# Designing a minibinder against a flavodoxin-like protein

The target was a flavodoxin-like domain-containing protein from Methanobacteriales.

Target sequence: MNKLSDMMKTCVIYYSRSGNTAMVARTLAEELNADLIEIRDLDDRKGFMSSFRSSIDALRESKTPIKPEKVDLSGYDLVYLGTPTWAGKPAPAIITLIDRVDFLGKDVILFTTMSRQGGEGAIERMAEKIGARGGRIINFFIQKTAGKELIQVREDTLRTINEKDLKIYEAR

Starting binder: QNFKRDFEEFKEKVERAIKELKEKKSSPEIKKKIVQFKKDLAELEKQFKEAKTTLKMIQVTQLFRQLLRKVRAAIA

The two are predicted to dock like this:
Amino acid sequence: MNKLSDMMKTCVIYYSRSGNTAMVARTLAEELNADLIEIRDLDDRKGFMSSFRSSIDALRESKTPIKPEKVDLSGYDLVYLGTPTWAGKPAPAIITLIDRVDFLGKDVILFTTMSRQGGEGAIERMAEKIGARGGRIINFFIQKTAGKELIQVREDTLRTINEKDLKIYEAR
Amino acid sequence: QNFKRDFEEFKEKVERAIKELKEKKSSPEIKKKIVQFKKDLAELEKQFKEAKTTLKMIQVTQLFRQLLRKVRAAIA
Repeated sequence: MNKLSDMMKTCVIYYSRSGNTAMVARTLAEELNADLIEIRDLDDRKGFMSSFRSSIDALRESKTPIKPEKVDLSGYDLVYLGTPTWAGKPAPAIITLIDRVDFLGKDVILFTTMSRQGGEGAIERMAEKIGARGGRIINFFIQKTAGKELIQVREDTLRTINEKDLKIYEAR
Repeated sequence: QNFKRDFEEFKEKVERAIKELKEKKSSPEIKKKIVQFKKDLAELEKQFKEAKTTLKMIQVTQLFRQLLRKVRAAIA
């Protein structure tokens, strides 16, 4: 195969508030040589988002203003999509993004960070919405982050990459 | 997402890979691997039929992908 046809394109798309999901996403992007795309929630900067309000918005699956407003996946074969778990749901920024992205023909790996519980619900909800938009969910993982420093989150992510064989991907 | 279609697609790929392995190699070690691959395939079929959640279907599909890789590695 020539060098150009050997290139598989992967991106890691994420939203993070506290830095845990960002550390997972950055570690993935480094280890997989993937593009890293941060989704920012423009309401985060107003200083009025609290844990309680974030949980209410997540339960309601409320939309929020995000930047970038959408992501063009046409150059990627594999997409990682990551969110913190809030009230057993993905963060509003990620729910908003999913509704704006065409996943047709894409393989998707989902990940979430959680402190205590609910990560499975967040993954299930993302898988449901992405599947409805043409994406194929091929793997997922849940990262427990309660009480962990970011270096430990990085180390746990490296372990997950190895245990789930994430460096091995065959587009089909 | 159509998990049943994906399951059937990967099942067919694994079955074809096992057939290719059997045609290309005949050592006692390979024969033992073929028996184990077929046993693993049957277990994954059982797990898929019993899967009640999207998460379990994703997990089983990933294990099918891993099995396919293992069979293809044995062909090489």

All structures and binding effects here were computed rather than measured, so they may be mistaken.

## The binder's loops and charged side chains

Round 1 tried Q1Y+T54E, which was predicted to impair binding. In the starting binder, Q1 in the N-terminal loop lay against target R136 and I137 and hydrogen-bonded to the I137 backbone, while T54 on helix 3 grazed target A127. The variant could not be placed reliably on the target, and neither edit could be blamed alone. The starting design remained the current lead.

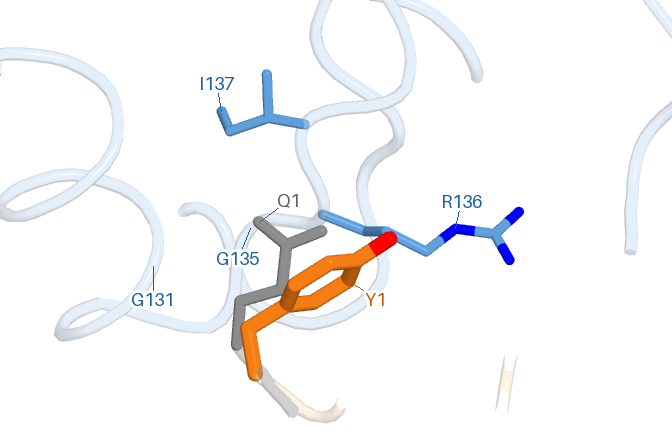
Q1Y beside target R136 and I137, with the old side chain in gray, the new one in orange and target residues in blue. The close-ups each come from a single predicted structure, whose polar contacts are dashed; the discussion ignores those that don't recur across predictions.

In round 2, R65E+R69E on helix 3 was predicted to impair binding. Binder R65 had touched target I138 and the E170 backbone, and R69 had formed a salt bridge with target D165. No dependable model of the complex emerged, but two new negative charges may have been repelled by this acidic stretch of the target.

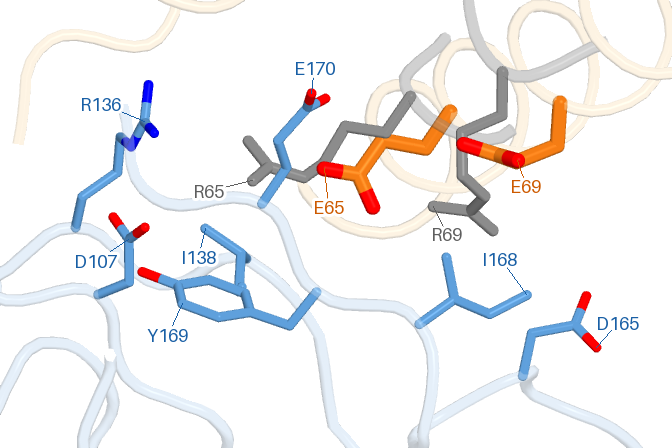
R65E+R69E with target R136, I138, D165, I168 and E170.

Round 3 paired K13Y+T53K, and the prediction was impaired binding. K13 on binder helix 1 had only brushed target R172, as had the loop residue T53 with target E124. The variant's position was uncertain, and such faint contacts did not explain the loss.

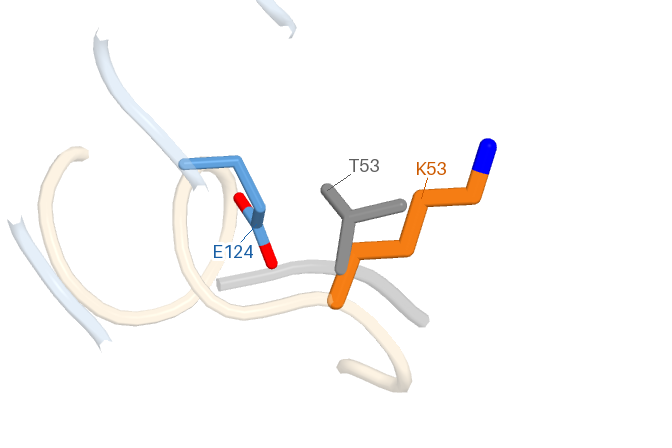
T53K next to target E124.

R65Q, in round 4, left predicted binding about the same. Glutamine removed a positive charge from beside target R136, but it lost the hydrogen bond to the target's E170 backbone and most of the contact with I138. Reduced repulsion may have offset reduced contact. The edit was not kept.

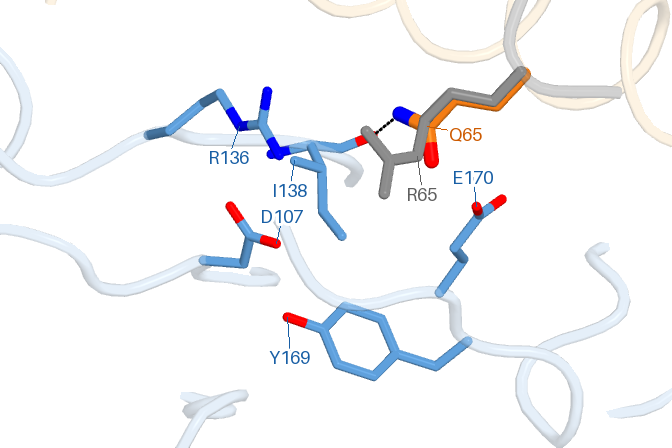
R65Q among target R136, I138 and E170.

Round 5's E9Q also made little difference to predicted binding. On helix 1, E9 had only skimmed target R136, and glutamine made no lasting contact, so there seemed to be little to lose. The current lead kept E9.

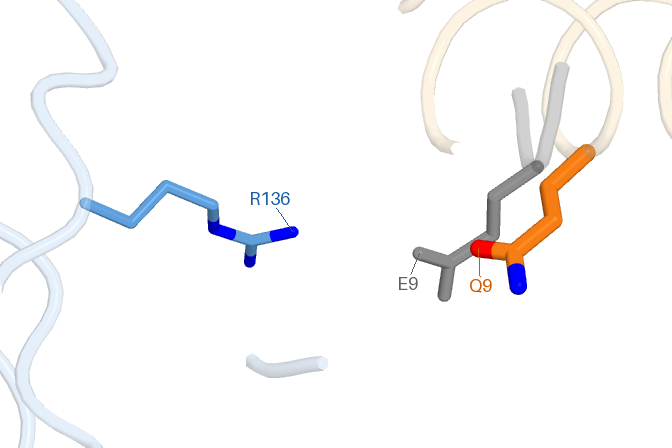
E9Q near target R136.

## Around target R136 and I168

Round 6 introduced R69N, which was predicted to improve binding greatly and became the current lead. Asparagine gave up the salt bridge to target D165 but still rested against target I168. Salt bridges appeared along binder helix 1, from D6 and E9 to target R136 and from K13 to target E170, and binder R65 was no longer close to the like charge of R136. The shorter side chain may have let the binder settle into better charge pairing overall, a reminder to look beyond the edited residue.

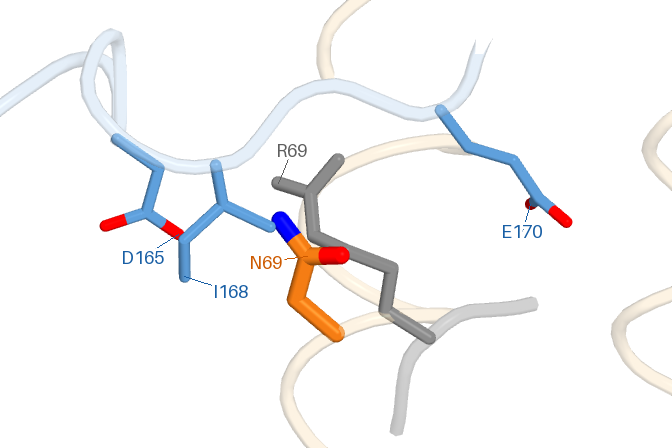
R69N with target D165, I168 and E170.

In round 7, D6S+E9L was predicted to impair binding severely. Both acidic residues had paired with target R136, whereas serine hardly reached it and leucine found no stable partner. Binder R65 also sat near R136 again. Leaving that arginine without its acidic partners was the likely cost, though the two edits' shares could not be separated.

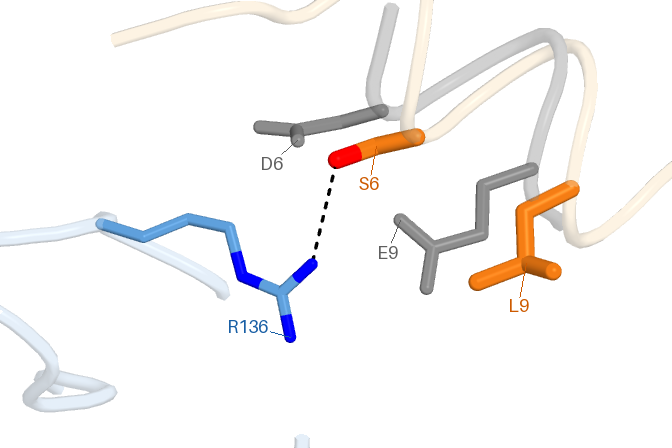
D6S+E9L beside target R136.

Round 8's D6E+Q62S had no clear effect on predicted binding and was set aside. Binder E6 still touched target R136, but without a salt bridge, and the bridges from E9 and K13 disappeared too. On helix 3, S62 stayed against target N139 while losing glutamine's hydrogen bonds to it and to the target's K164 backbone. Binder R65 gained a hydrogen bond to the target's I138 backbone. Keeping negative charge near R136 may have mattered more than any particular salt bridge.

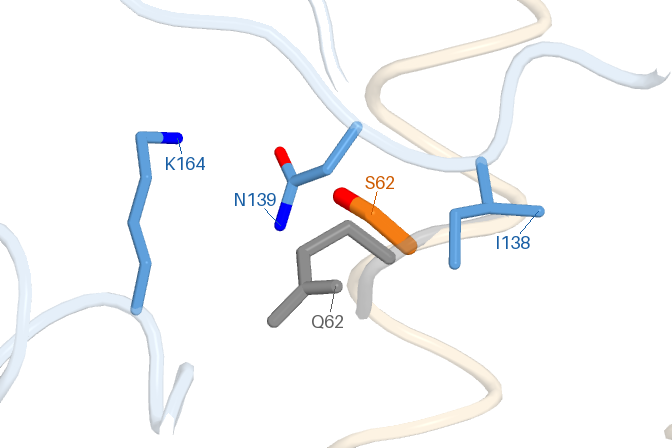
Q62S with target I138, N139 and K164.

L55V followed in round 9 and was predicted to impair binding. From helix 3, leucine had nestled against target E120, I123, E124 and F140. Valine reached the same residues, and new hydrogen bonds even formed to E124, but binder K13 lost its salt bridge and R65 again neared target R136. Perhaps the shorter, branched side chain filled the site less well and shifted the binder.

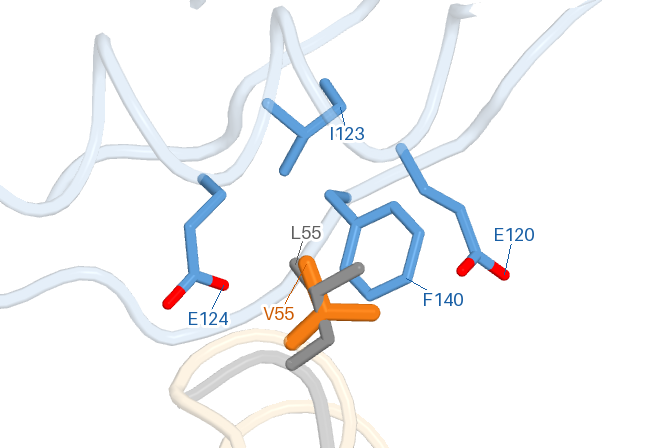
L55V among target E120, I123, E124 and F140.

Round 10 tested D6K, which was predicted to impair binding sharply. Aspartate had formed a salt bridge with target R136, and the lysine variant had no trustworthy bound arrangement. Repulsion between positive charges would fit both this result and the earlier tolerance of glutamate. The R69N design remained the current lead.

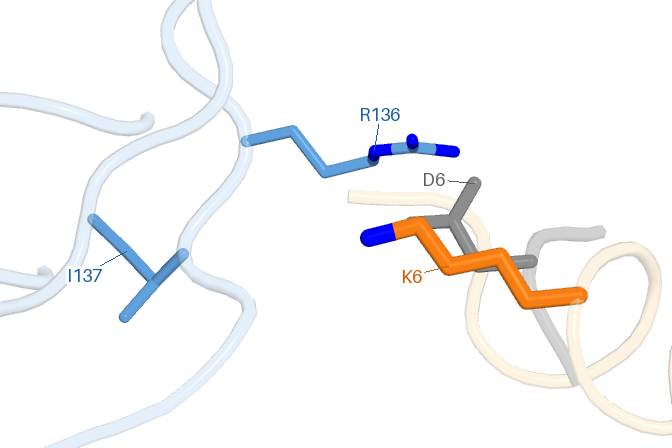
D6K near target R136 and I137.

## Helix 3 and its surroundings

In round 11, T54M+Q62A was predicted to improve binding by a wide margin, and both edits entered the current lead. Where threonine had just reached target A127, methionine lay against A127 and E128, plausibly because its long, flexible side chain could cover nonpolar parts of that target helix. Binder A62 kept contact with target N139 without glutamine's hydrogen bonds. Neither edit was tried alone, so the credit belonged to the pair.

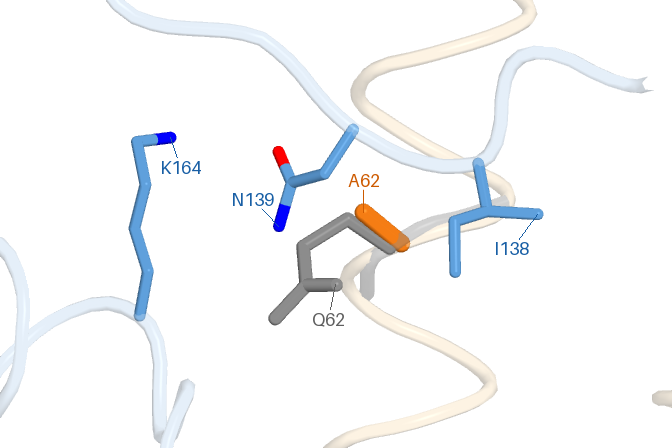
Q62A beside target I138, N139 and K164.

Round 12 brought F10A+F64A, which was predicted to improve binding and was carried forward. F10 on helix 1 had leaned on target R136, a contact alanine did not keep, while position 64 on helix 3 had no consistent target contact before or after. Binder M54 now also reached target E124, and R65 hydrogen-bonded to the target's I138 backbone. Removing the bulky rings may have let the helices adjust, though the contacts explained the gain only indirectly.

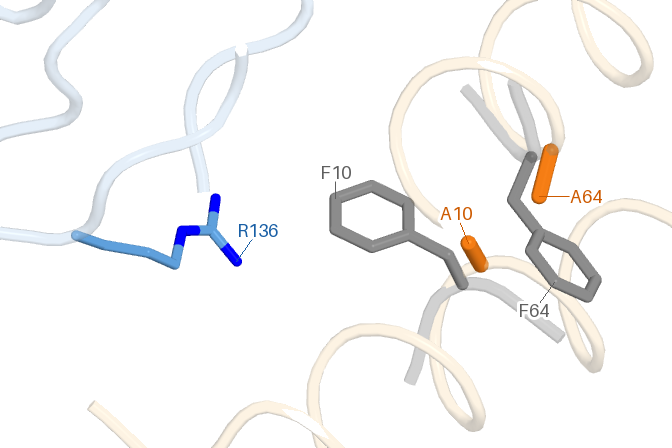
F10A+F64A with target R136.

With Q59E in round 13, predicted binding was essentially unchanged, and the current lead stood. Glutamine on helix 3 had rested on target F140, while glutamate made only glancing contact, suggesting that this interaction contributed little.

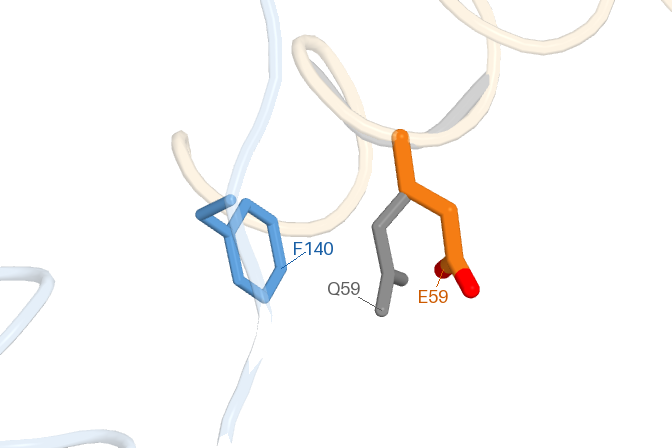
Q59E next to target F140.

Round 14 combined M54N+I58W and was predicted to impair binding heavily. The shorter, polar asparagine lost methionine's contacts with target E124 and E128. Binder I58 had fitted against target I137, N139 and F140, whereas tryptophan touched A127 in place of N139. Lost packing at 54, excess bulk at 58 or both could have been responsible.

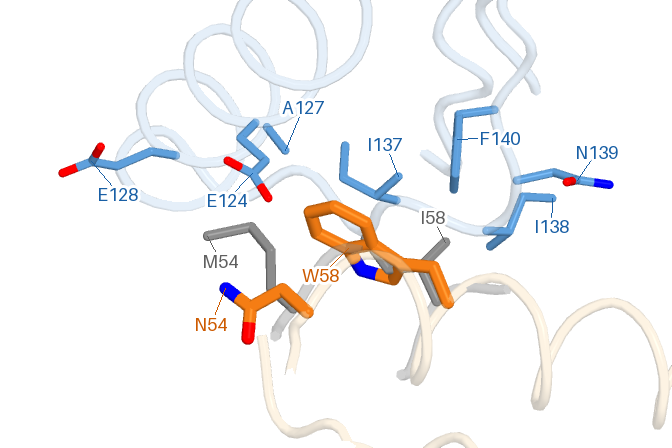
M54N+I58W with target E124, A127, E128, I137, N139 and F140.

## Around target I137

Round 15's Q1M+A42K was predicted to leave binding much as it was and was not adopted. Methionine lost the hydrogen bond to the target's I137 backbone but stayed against R136 and I137 and added G131. Position 42, on binder helix 2, had no persistent target contact in either form.

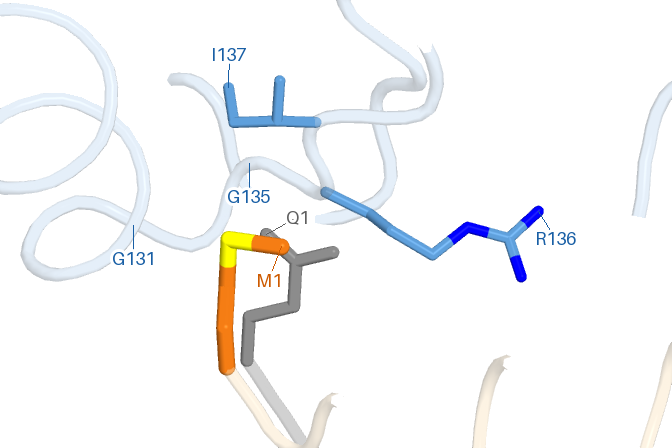
Q1M near target G131, R136 and I137.

Q1T, in round 16, was likewise neutral for predicted binding, so Q1 stayed. Threonine gave up glutamine's contacts for a light touch on target G131. Those contacts therefore looked dispensable in this design, hinting that round 1's setback had another source, such as tyrosine's bulk or T54E.

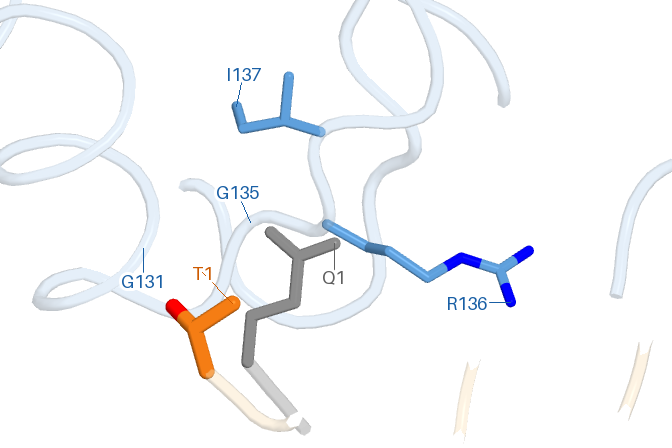
Q1T near target G131, R136 and I137.

In round 17, K13H+I58W was predicted to impair binding greatly. Histidine lost the salt bridge to target E170, and tryptophan again traded target N139 for A127. Packing also fell away between binder D6 and target R136, M54 and target E128, and A62 and target N139, as if the large ring were propping the interface open. Both I58W variants fared badly, which cast suspicion on tryptophan, but each carried another edit that removed a contact.

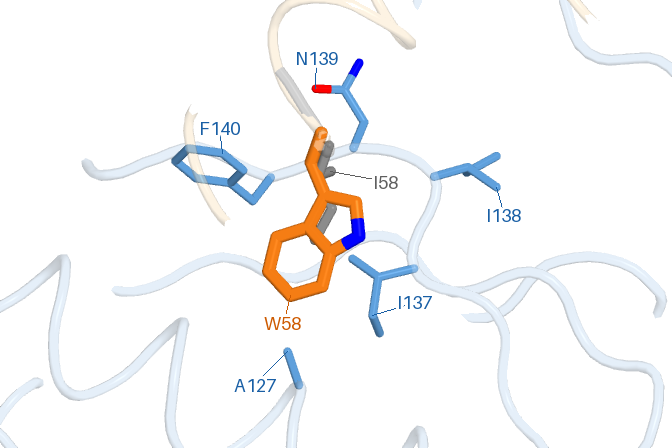
I58W among target A127, I137, N139 and F140.

## The whole interface

The best design was the one from round 12, carrying F10A+T54M+Q62A+F64A+R69N. It was predicted to bind far better than the start.

Final binder: QNFKRDFEEAKEKVERAIKELKEKKSSPEIKKKIVQFKKDLAELEKQFKEAKTMLKMIQVTALARQLLNKVRAAIA

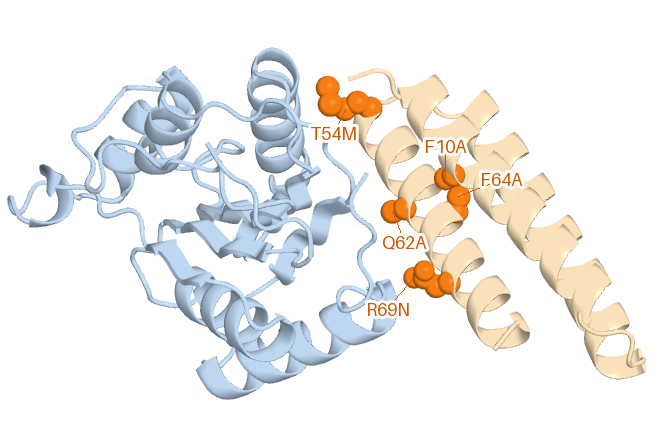
The final complex, with the target in pale blue, the binder in pale orange and side chains that differ from the start as orange spheres.

The predictions favored a nonpolar patch on binder helix 3: methionine at 54 against target E124 and E128, leucine at 55 against target I123 and F140, and isoleucine at 58 against target I137, N139 and F140. Alanine sufficed at 62, and alanines at 10 and 64 helped as a pair. The clearest single preference was for asparagine over arginine at 69, beside target I168.

Around that patch, they favored complementary charges, with an acidic residue at binder position 6 facing target R136. The best design also paired K13 and R72 with target E170 and used R65 and Q66 to hydrogen-bond to the target backbone, although 66 and 72 were never varied. Binder positions 1 and 59 tolerated some change.

The predictions argued against lysine at 6, removing the acids at 6 and 9 together, making both 65 and 69 acidic, and shortening L55 to valine. Tryptophan at 58 was probably best avoided too.